Designing a minibinder against a Coxiella GntR family transcriptional regulator

The target was a GntR family transcriptional regulator from Coxiella, possibly just one domain of it.

Target sequence: MMRWDDKKPIYQQLRDKIVEAIIDGSYVEGEMIPSIRKISTEYQINPLTVSKAYQSLLDDNVIEKRRGLGMLVKAGARQRLLTQEKQYFLKKQWPQIKNKLERLGIDLKELLK

Starting binder sequence: SSSLSDDEIYEMIRQLRRFLRRRSLLKRARAAAKPRFGGNGPPGEEPPEEISAEEMRLAKRALRVLLKLDEAAQQ

Predicted starting complex, target first:
């Protein structure tokens, strides 16, 4: 059974899993990814939630809809995702992670020794 | 270092995210459960695993790389 993090919307977590699959090669550029219905059934997720995750990937030019066929991974998506993940992490997540580690009493300078 | 590829940077980010997720899960598991000897746990309840020395080493390496990358970006 799939376990979801309570602090993050399910659609964001699903998006993250698909992004990981593209980066690690499980979903190959130019090939189809599972349909919204297949994901909804397999993971027992509301189809609107799956649609929201897929729409975010469409908006970011990671996947494209091919009429009559479904969703496929766009050419160049892997590199664009790597660039986006780096930028997002450094700008949005990394400052929060540093703050959390400091509030937990973890000395980042000591950790780097 | 200063010329890491995007693949290498992504791997460091992924390792740190994994480490933080495991640490959070272990913290929750310790708060919620008292160990019981000789029992069969219900399905879907696994005893928490300690963070290994190898996992800690990888997390520290990832933190070093990302801290250096962050410092370089502020220049």
């Amino acid at each position: 059974m799939m376990r979801w993090d309570d602090k993050k919307p399910i659609y964001q977590q699903l998006r993250d899993k698909i992004v990981e699959a593209i980066i690690d090669g499980s979903y190959v550029e130019g090939e189809m990814i599972p349909s919204i219905r297949k994901i909804s059934t397999e993971y027992q997720i509301n189809p609107l939630t799956v649609s929201k995750a897929y729409q975010s990937l469409l908006d970011d030019n990671v996947i494209e809809k091919r009429r009559g066929l479904g969703m496929l991974v766009k050419a160049g998506a892997r590199q664009r995702l790597l660039t986006q993940e780096k930028q997002y992490f450094l700008k949005k997540q990394w400052p929060q992670i540093k703050n959390k580690l400091e509030r937990l009493g973890i000395d980042l300078k000591e950790l780097l020794k | 270092s200063s010329s890491l590829s995007d693949d290498e940077i992504y791997e460091m980010i992924r390792q740190l995210r994994r480490f933080l997720r495991r640490r959070s899960l272990l913290k929750r598991a310790r708060a919620a459960a008292k160990p019981r000897f000789g029992g069969n746990g219900p399905p879907g309840e696994e005893p928490p695993e300690e963070i290994s020395a190898e996992e800690m080493r990888l997390a520290k390496r990832a933190l070093r790389v990302l801290l250096k990358l962050d410092e370089a970006a502020q220049q």

All structures and binding effects described here were computed, and none was measured.

Mutant 1. The starting design, the first reference, received D7S, L16M, L66M and D70L. D7 had formed a salt bridge with target R78, while L16 and L66 flanked target W94. D70 had hydrogen-bonded to that tryptophan and paired with target K98. Predicted engagement of the target waned. No reliable binding mode emerged. Losing both acids may have mattered, but the edits could not be judged separately.

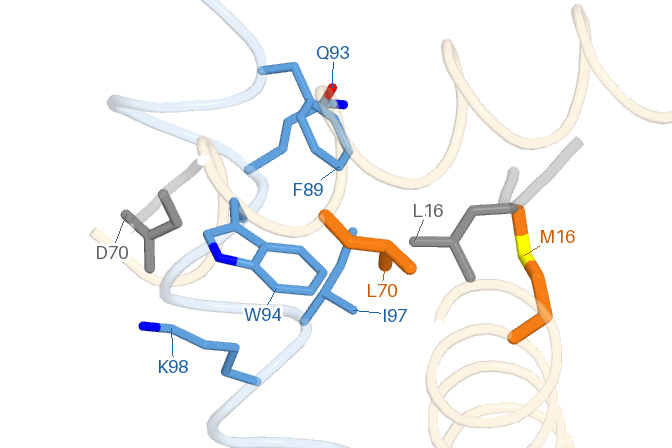
D70L and L16M overlaid on the earlier pose near target F89, W94, I97 and K98, with old side chains gray, new ones orange and target residues blue. In every panel, a dashed line is a polar contact in that particular model; the text counts only contacts that most of the models share.

Mutant 2. L20A shortened a leucine resting on target I97, and R64Q replaced an arginine that only grazed target L111, L112 and K113. This variant showed reduced predicted binding. Its placement was uncertain, though alanine plausibly left too little side chain to cover I97.

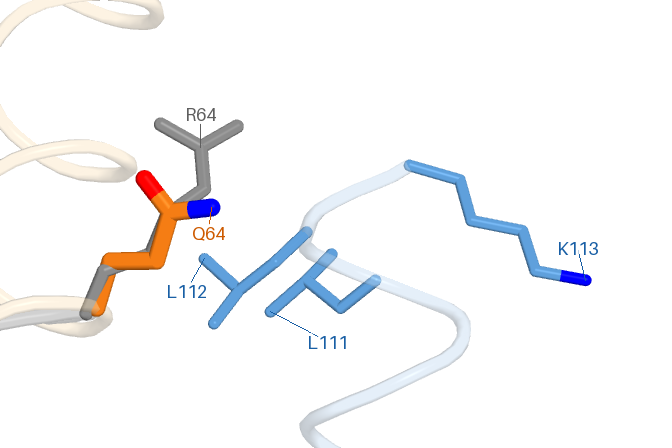
R64Q beside target L111, L112 and K113.

Mutant 3. D70E lengthened the acid that met target W94 and K98. The predicted binding was about level with the reference, and the edit was not kept. Glutamate retained the K98 salt bridge and lay against both residues, but lost the W94 hydrogen bond. Keeping the charge pair may have been enough.

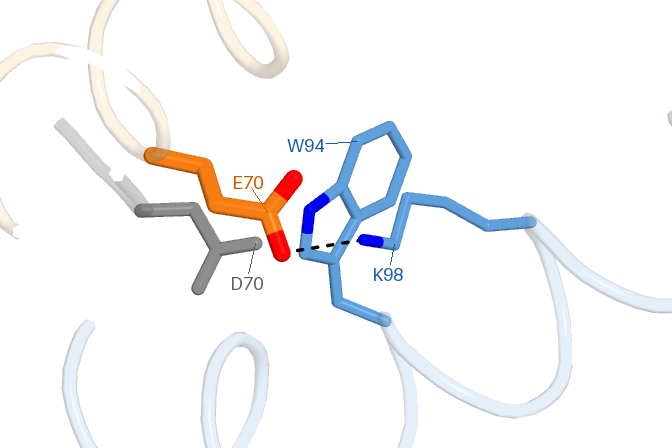
D70E with target W94 and K98.

Mutant 4. L16N and L66F changed the leucine touching target W94 and I97 and the one touching target F89 and W94. Predicted affinity decreased relative to the reference. The complex could not be modelled with confidence. Burying a polar amide against hydrophobic side chains is costly, which made N16 a reasonable suspect.

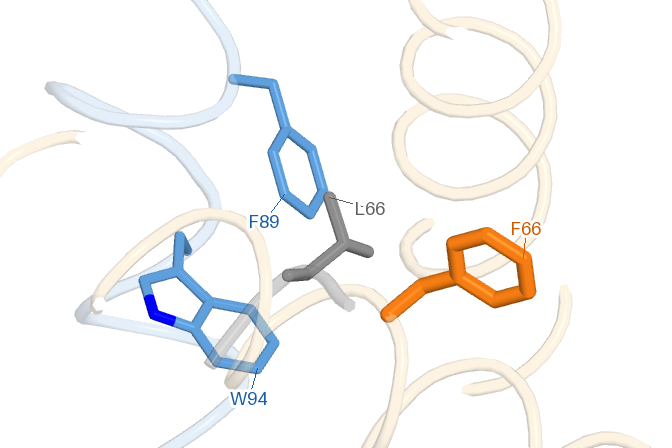
L66F overlaid on the earlier pose beside target F89 and W94.

Mutant 5. L16F alone put a ring where leucine had met target W94 and I97. Modelled engagement persisted essentially unchanged, so the reference stayed. F16 reached the same partners, while binder L66 lost touch with W94. The site seemed to accept extra hydrophobic bulk without rewarding it.

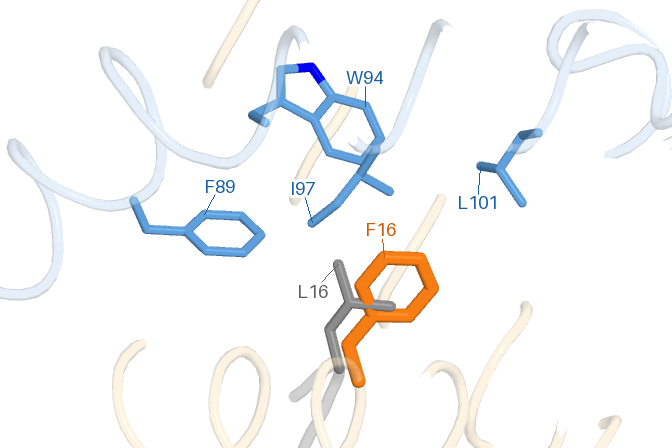
L16F among target F89, W94, I97 and L101.

Mutant 6. L63M replaced a leucine nestled among target W94, L101 and L111. The variant showed much the same predicted binding and was not carried forward. Methionine retained only L111, so the contacts did not explain the unchanged result.

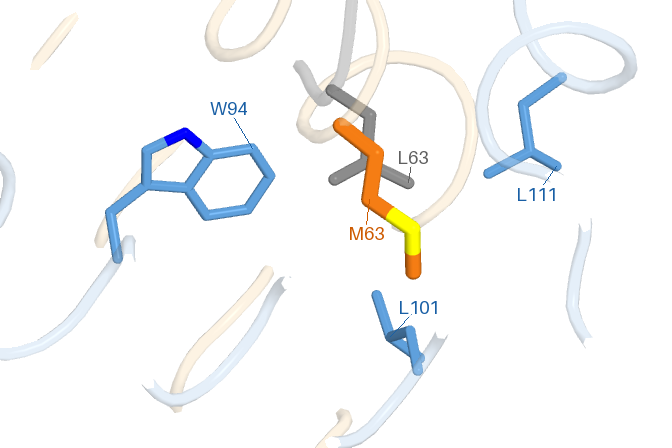
L63M with target W94, L101 and L111.

Mutant 7. R64L and D70I replaced the arginine at the edge of target L111 to K113 and the aspartate bound to target W94 and K98. The prediction was for weaker binding than the reference. No dependable pose was found. Isoleucine can neither accept a hydrogen bond nor pair with lysine, a possible cause shared with D70L, although neither edit was tested alone.

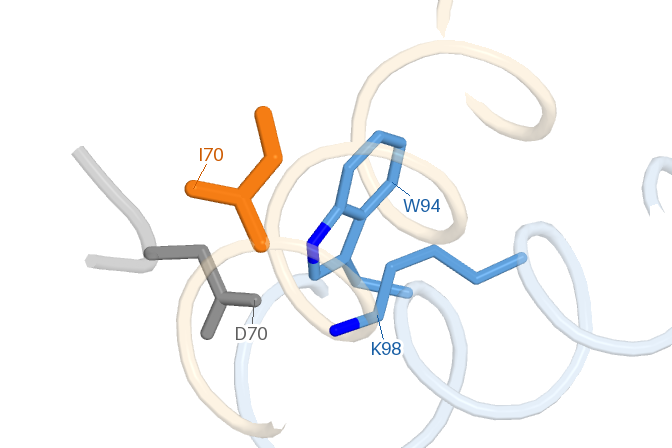
D70I overlaid on the earlier pose near target W94 and K98.

Mutant 8. R17N, L20N, R64L and L69S came together. R17 had bonded to target E85 and Q93, L20 had covered target I97, R64 had skimmed the target's C-terminus, and L69 had touched target L90. Computed affinity fell. The binder had no convincing placement, perhaps because it gave up a salt bridge and hydrophobic cover at once.

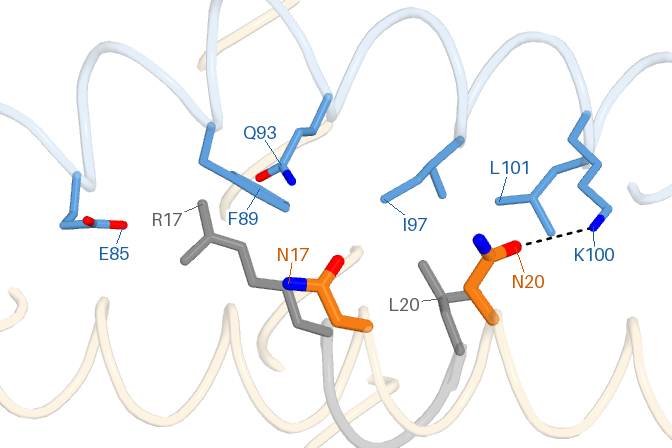
R17N and L20N near target E85, F89, Q93 and I97.

Mutant 9. D6L replaced an aspartate that hydrogen-bonded to target Q79 and paired with target K86, and L20M changed the leucine on target I97. Predicted engagement intensified greatly, and this became the reference. L6 settled against target L82, while M20 stayed on I97. Burying hydrophobic surface at L82 may have been worth more than exposed polar bonds, which compete with water, but the credit belonged to the pair.

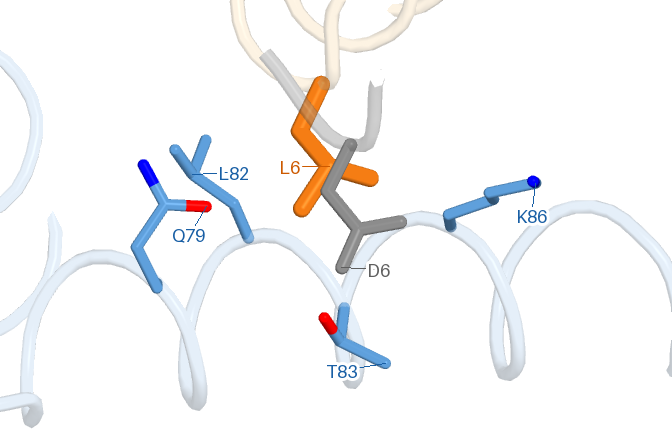
D6L with target Q79, L82, T83 and K86.

Mutant 10. L6M and I9L altered the helix 1 residues lying against target L82 and K86, respectively. The variant showed sharply reduced predicted binding. There was no trustworthy pose to inspect. Both swaps preserved hydrophobicity, so side-chain shape may have mattered at one or both sites.

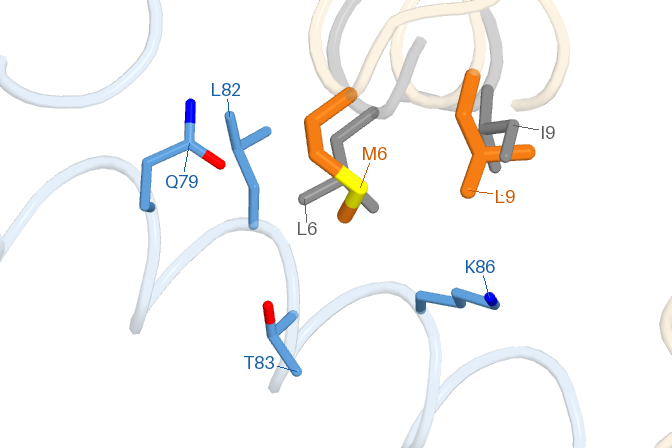
L6M and I9L near target Q79, L82, T83 and K86.

Mutant 11. L16N and R64N replaced the leucine on target W94 and I97 and the arginine that now leaned on target L111. Binding was predicted to be much weaker than the reference. The pose was again unresolved. As in mutant 4, asparagine probably suited the hydrophobic surroundings of position 16 poorly, although it again had an accompanying edit.

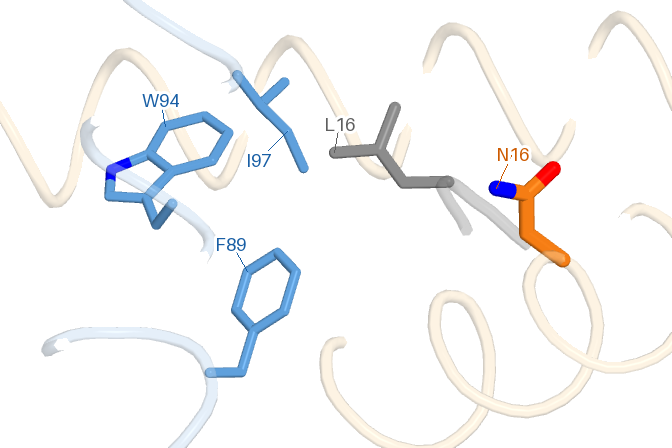
L16N overlaid on the earlier pose near target F89, W94 and I97.

Mutant 12. L67F enlarged a helix 2 leucine surrounded by target W94, L108, L111 and L112. Predicted affinity increased, making this the reference. The ring kept those partners and also reached target K98 and L101. Elsewhere, binder F19 and M20 gained target L104 and binder M56 gained target I106, while binder K68 lost target L112. This lone edit likely filled a hollow that leucine had only partly occupied.

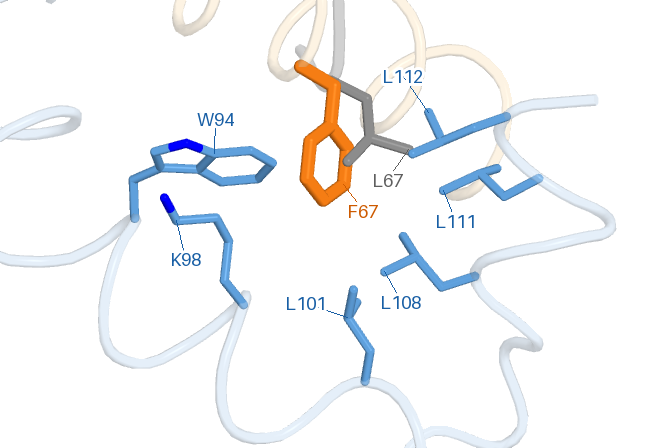
L67F among target W94, K98, L101, L108, L111 and L112.

Mutant 13. The edits were I9V, I13A, K60Y and L63M. On the target, I9 had touched K86, I13 had touched F89, K60 had touched L111, and L63 had reached W94, L101, I106 and L111. Modelled engagement waned steeply. No credible complex emerged. Since L63M had been tolerated in an earlier background, the trimmed isoleucines or the bulky tyrosine seemed likelier causes.

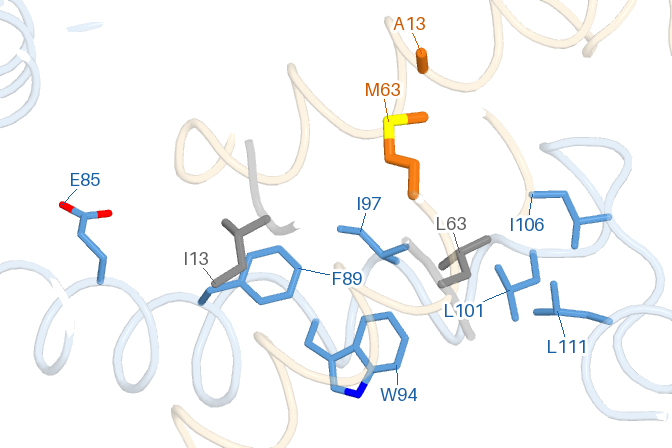
L63M and I13A overlaid on the earlier pose near target F89, W94, L101 and L111.

Mutant 14. D7E lengthened the acid paired with target R78, and F67V shrank the ring seated between target W94 and the nearby leucines. The variant showed greatly reduced predicted binding. E7 kept its salt bridge and added target L82, but V67 lost target K98, L101 and L111. The binder's recently gained contacts with target L104 and I106 also vanished. This pointed to an underfilled hollow, consistent with mutant 12, without ruling out a cost from D7E.

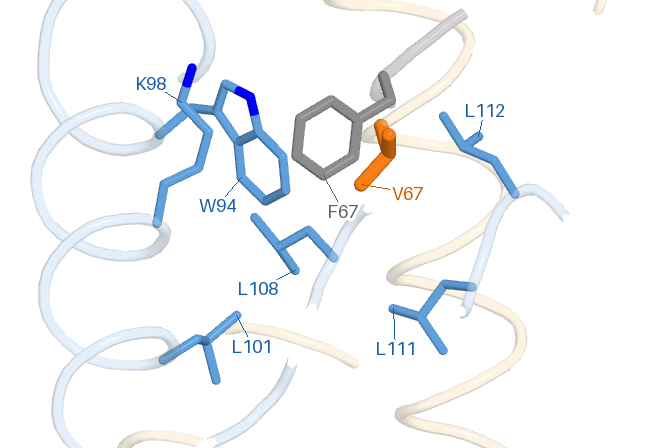
F67V among target W94, K98, L101, L108, L111 and L112.

Mutant 15. Y10R, I13V, R17E and L63V were combined. Y10 had rested on target I23, L82 and E85, I13 on target F89, and L63 in the patch around target W94, while R17 had bonded to target E85 and Q93. The predicted binding weakened, and the pose shifted. R10 paired with target E20 and E85, V13 touched F89 and target I97, and V63 kept only target L111. E17 found no steady partner, possibly repelled by E85. Binder D7 and L16 also lost their contacts, and gains near the binder's N-terminus apparently did not compensate.

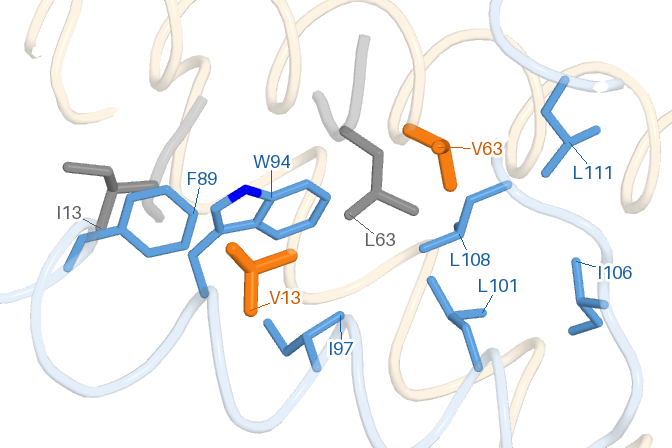
L63V and I13V near target F89, W94, I97 and L111.

Mutant 16. The edits were L6D, R23L, M56E and K60R. L6 had touched target L82, M56 target I106 and K60 target L111, while R23 had lain on target L104 and hydrogen-bonded to the target R103 backbone. Computed affinity decreased. D6 regained target Q79 and K86 while still touching L82, and R60 added a hydrogen bond to the L111 backbone. However, L23 only brushed target L101 and I106, E56 had no lasting contact, and binder F19 and M20 left L104. As in mutant 9, hydrophobic cover seemed to count for more than extra polar bonds.

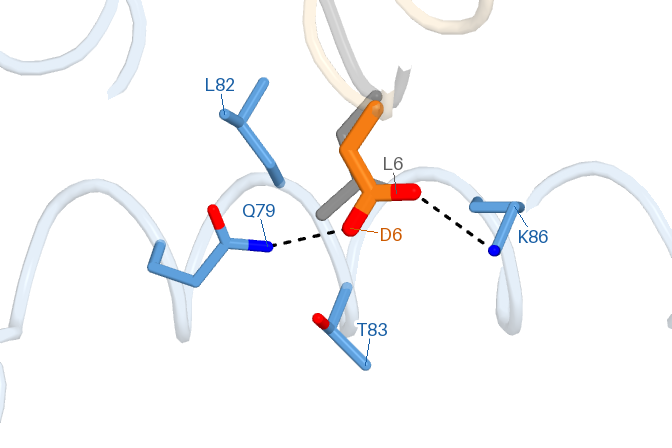
L6D with target Q79, L82, T83 and K86.

Mutant 17. L6I, L16V, R17D and F19Y all fell on helix 1. On the target, L6 had met L82, L16 had met W94 and I97, R17 had bonded to E85 and Q93, and F19 had met L104. Predicted engagement dropped sharply. The binder could not be placed reliably. An acid facing E85 was one plausible cause, and another was the added β-branched residues, which favor helices less than leucine does.

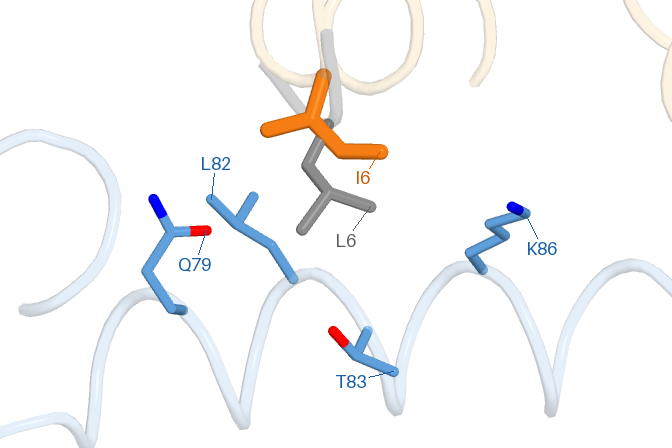
L6I overlaid on the earlier pose near target Q79, L82, T83 and K86.

Mutant 18. L16M, M20V, R23L and L66F came together. L16 had touched target W94 and I97, M20 target I97 and L104, and L66 target F89 and W94, while R23 had met L104 and the target R103 backbone. The variant showed improved predicted binding and became the reference. M16 kept I97, V20 touched I97 and target K100, L23 covered L104 and target I106, and F66 stayed against both aromatics. Binder K27 took over the R103 hydrogen bond, binder F19 moved to target L101, and binder M56 and L63 lost I106. The gain probably reflected collective repacking, since L16M, R23L and L66F had each appeared in less favorable combinations.

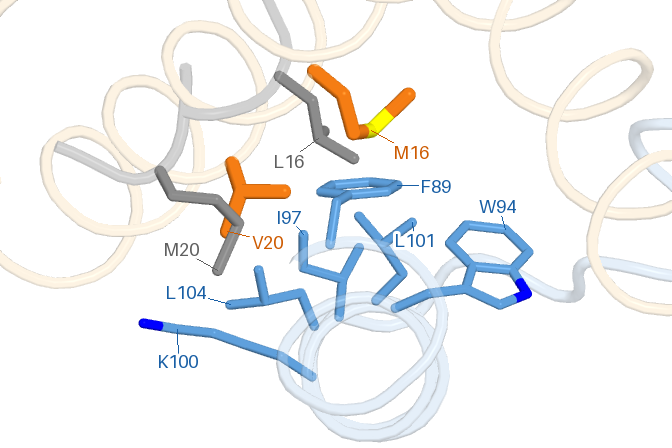
M20V and L16M near target W94, I97, K100 and L104.

Mutant 19. K27H replaced the lysine that lay on target L104 and hydrogen-bonded to the target R103 backbone. The prediction was about level with the reference, so the edit was not kept. Histidine retained L104 but lost the hydrogen bond, suggesting that this bond contributed little.

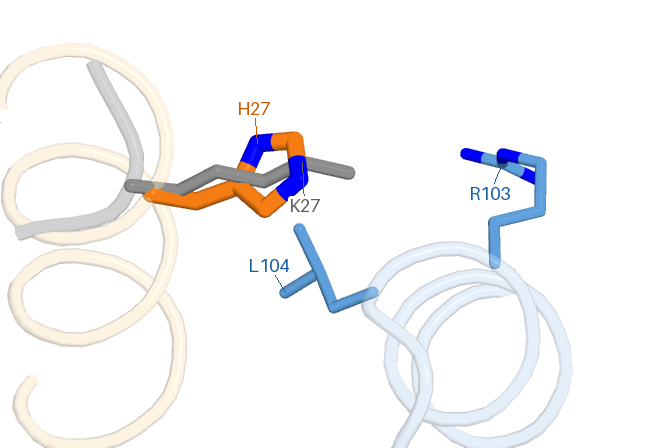
K27H with target R103 and L104.

The best design overall was mutant 18, which differed from the start by D6L, L16M, L20V, R23L, L66F and L67F. Its predicted binding was far better than the starting design's, and its interface was modelled with confidence.

Final binder sequence: SSSLSLDEIYEMIRQMRRFVRRLSLLKRARAAAKPRFGGNGPPGEEPPEEISAEEMRLAKRALRVFFKLDEAAQQ

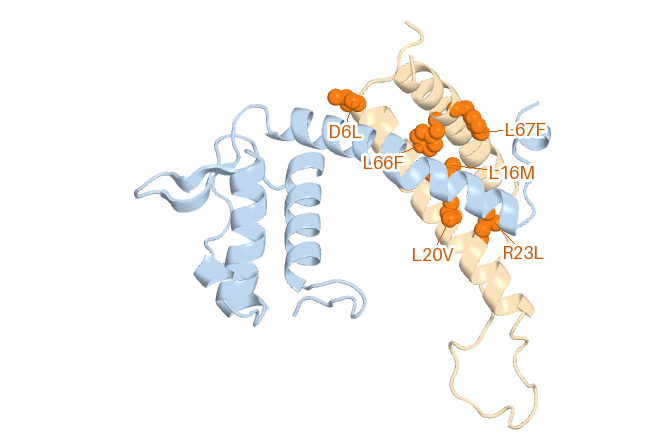
The final complex, with the target pale blue, the binder pale orange and side chains that differ from the start as orange spheres.

For this target, the predictions favored well-fitted hydrophobic side chains from both binder helices. The clearest case was phenylalanine at binder position 67, beside target W94, K98 and L112. Around it, the favored design had leucine at 63 against W94, phenylalanine at 66 against target F89 and W94, and leucine at 69 against target L90. On helix 1, it used L6 and Y10 to cover target L82, I9 against target K86 and I13 against F89. Nonpolar residues at binder positions 16, 19, 20 and 23 covered target I97, L101, L104 and I106.

The favored designs also kept complementary charges: an acid at binder position 7 for target R78, arginine at 17 for target E85, and an acid at 70 for target K98. Single edits at 16, 27, 63 and 70 showed some room for substitution.

The predictions argued against asparagine at binder positions 16 or 20, alanine at 13 or 20, valine at 67, an acid at 17, and hydrophobic residues at 70. They also gave no encouragement to replacing L6, I9 or R64. These warnings all came from combined edits, so they were less certain than the preference for phenylalanine over leucine at 67.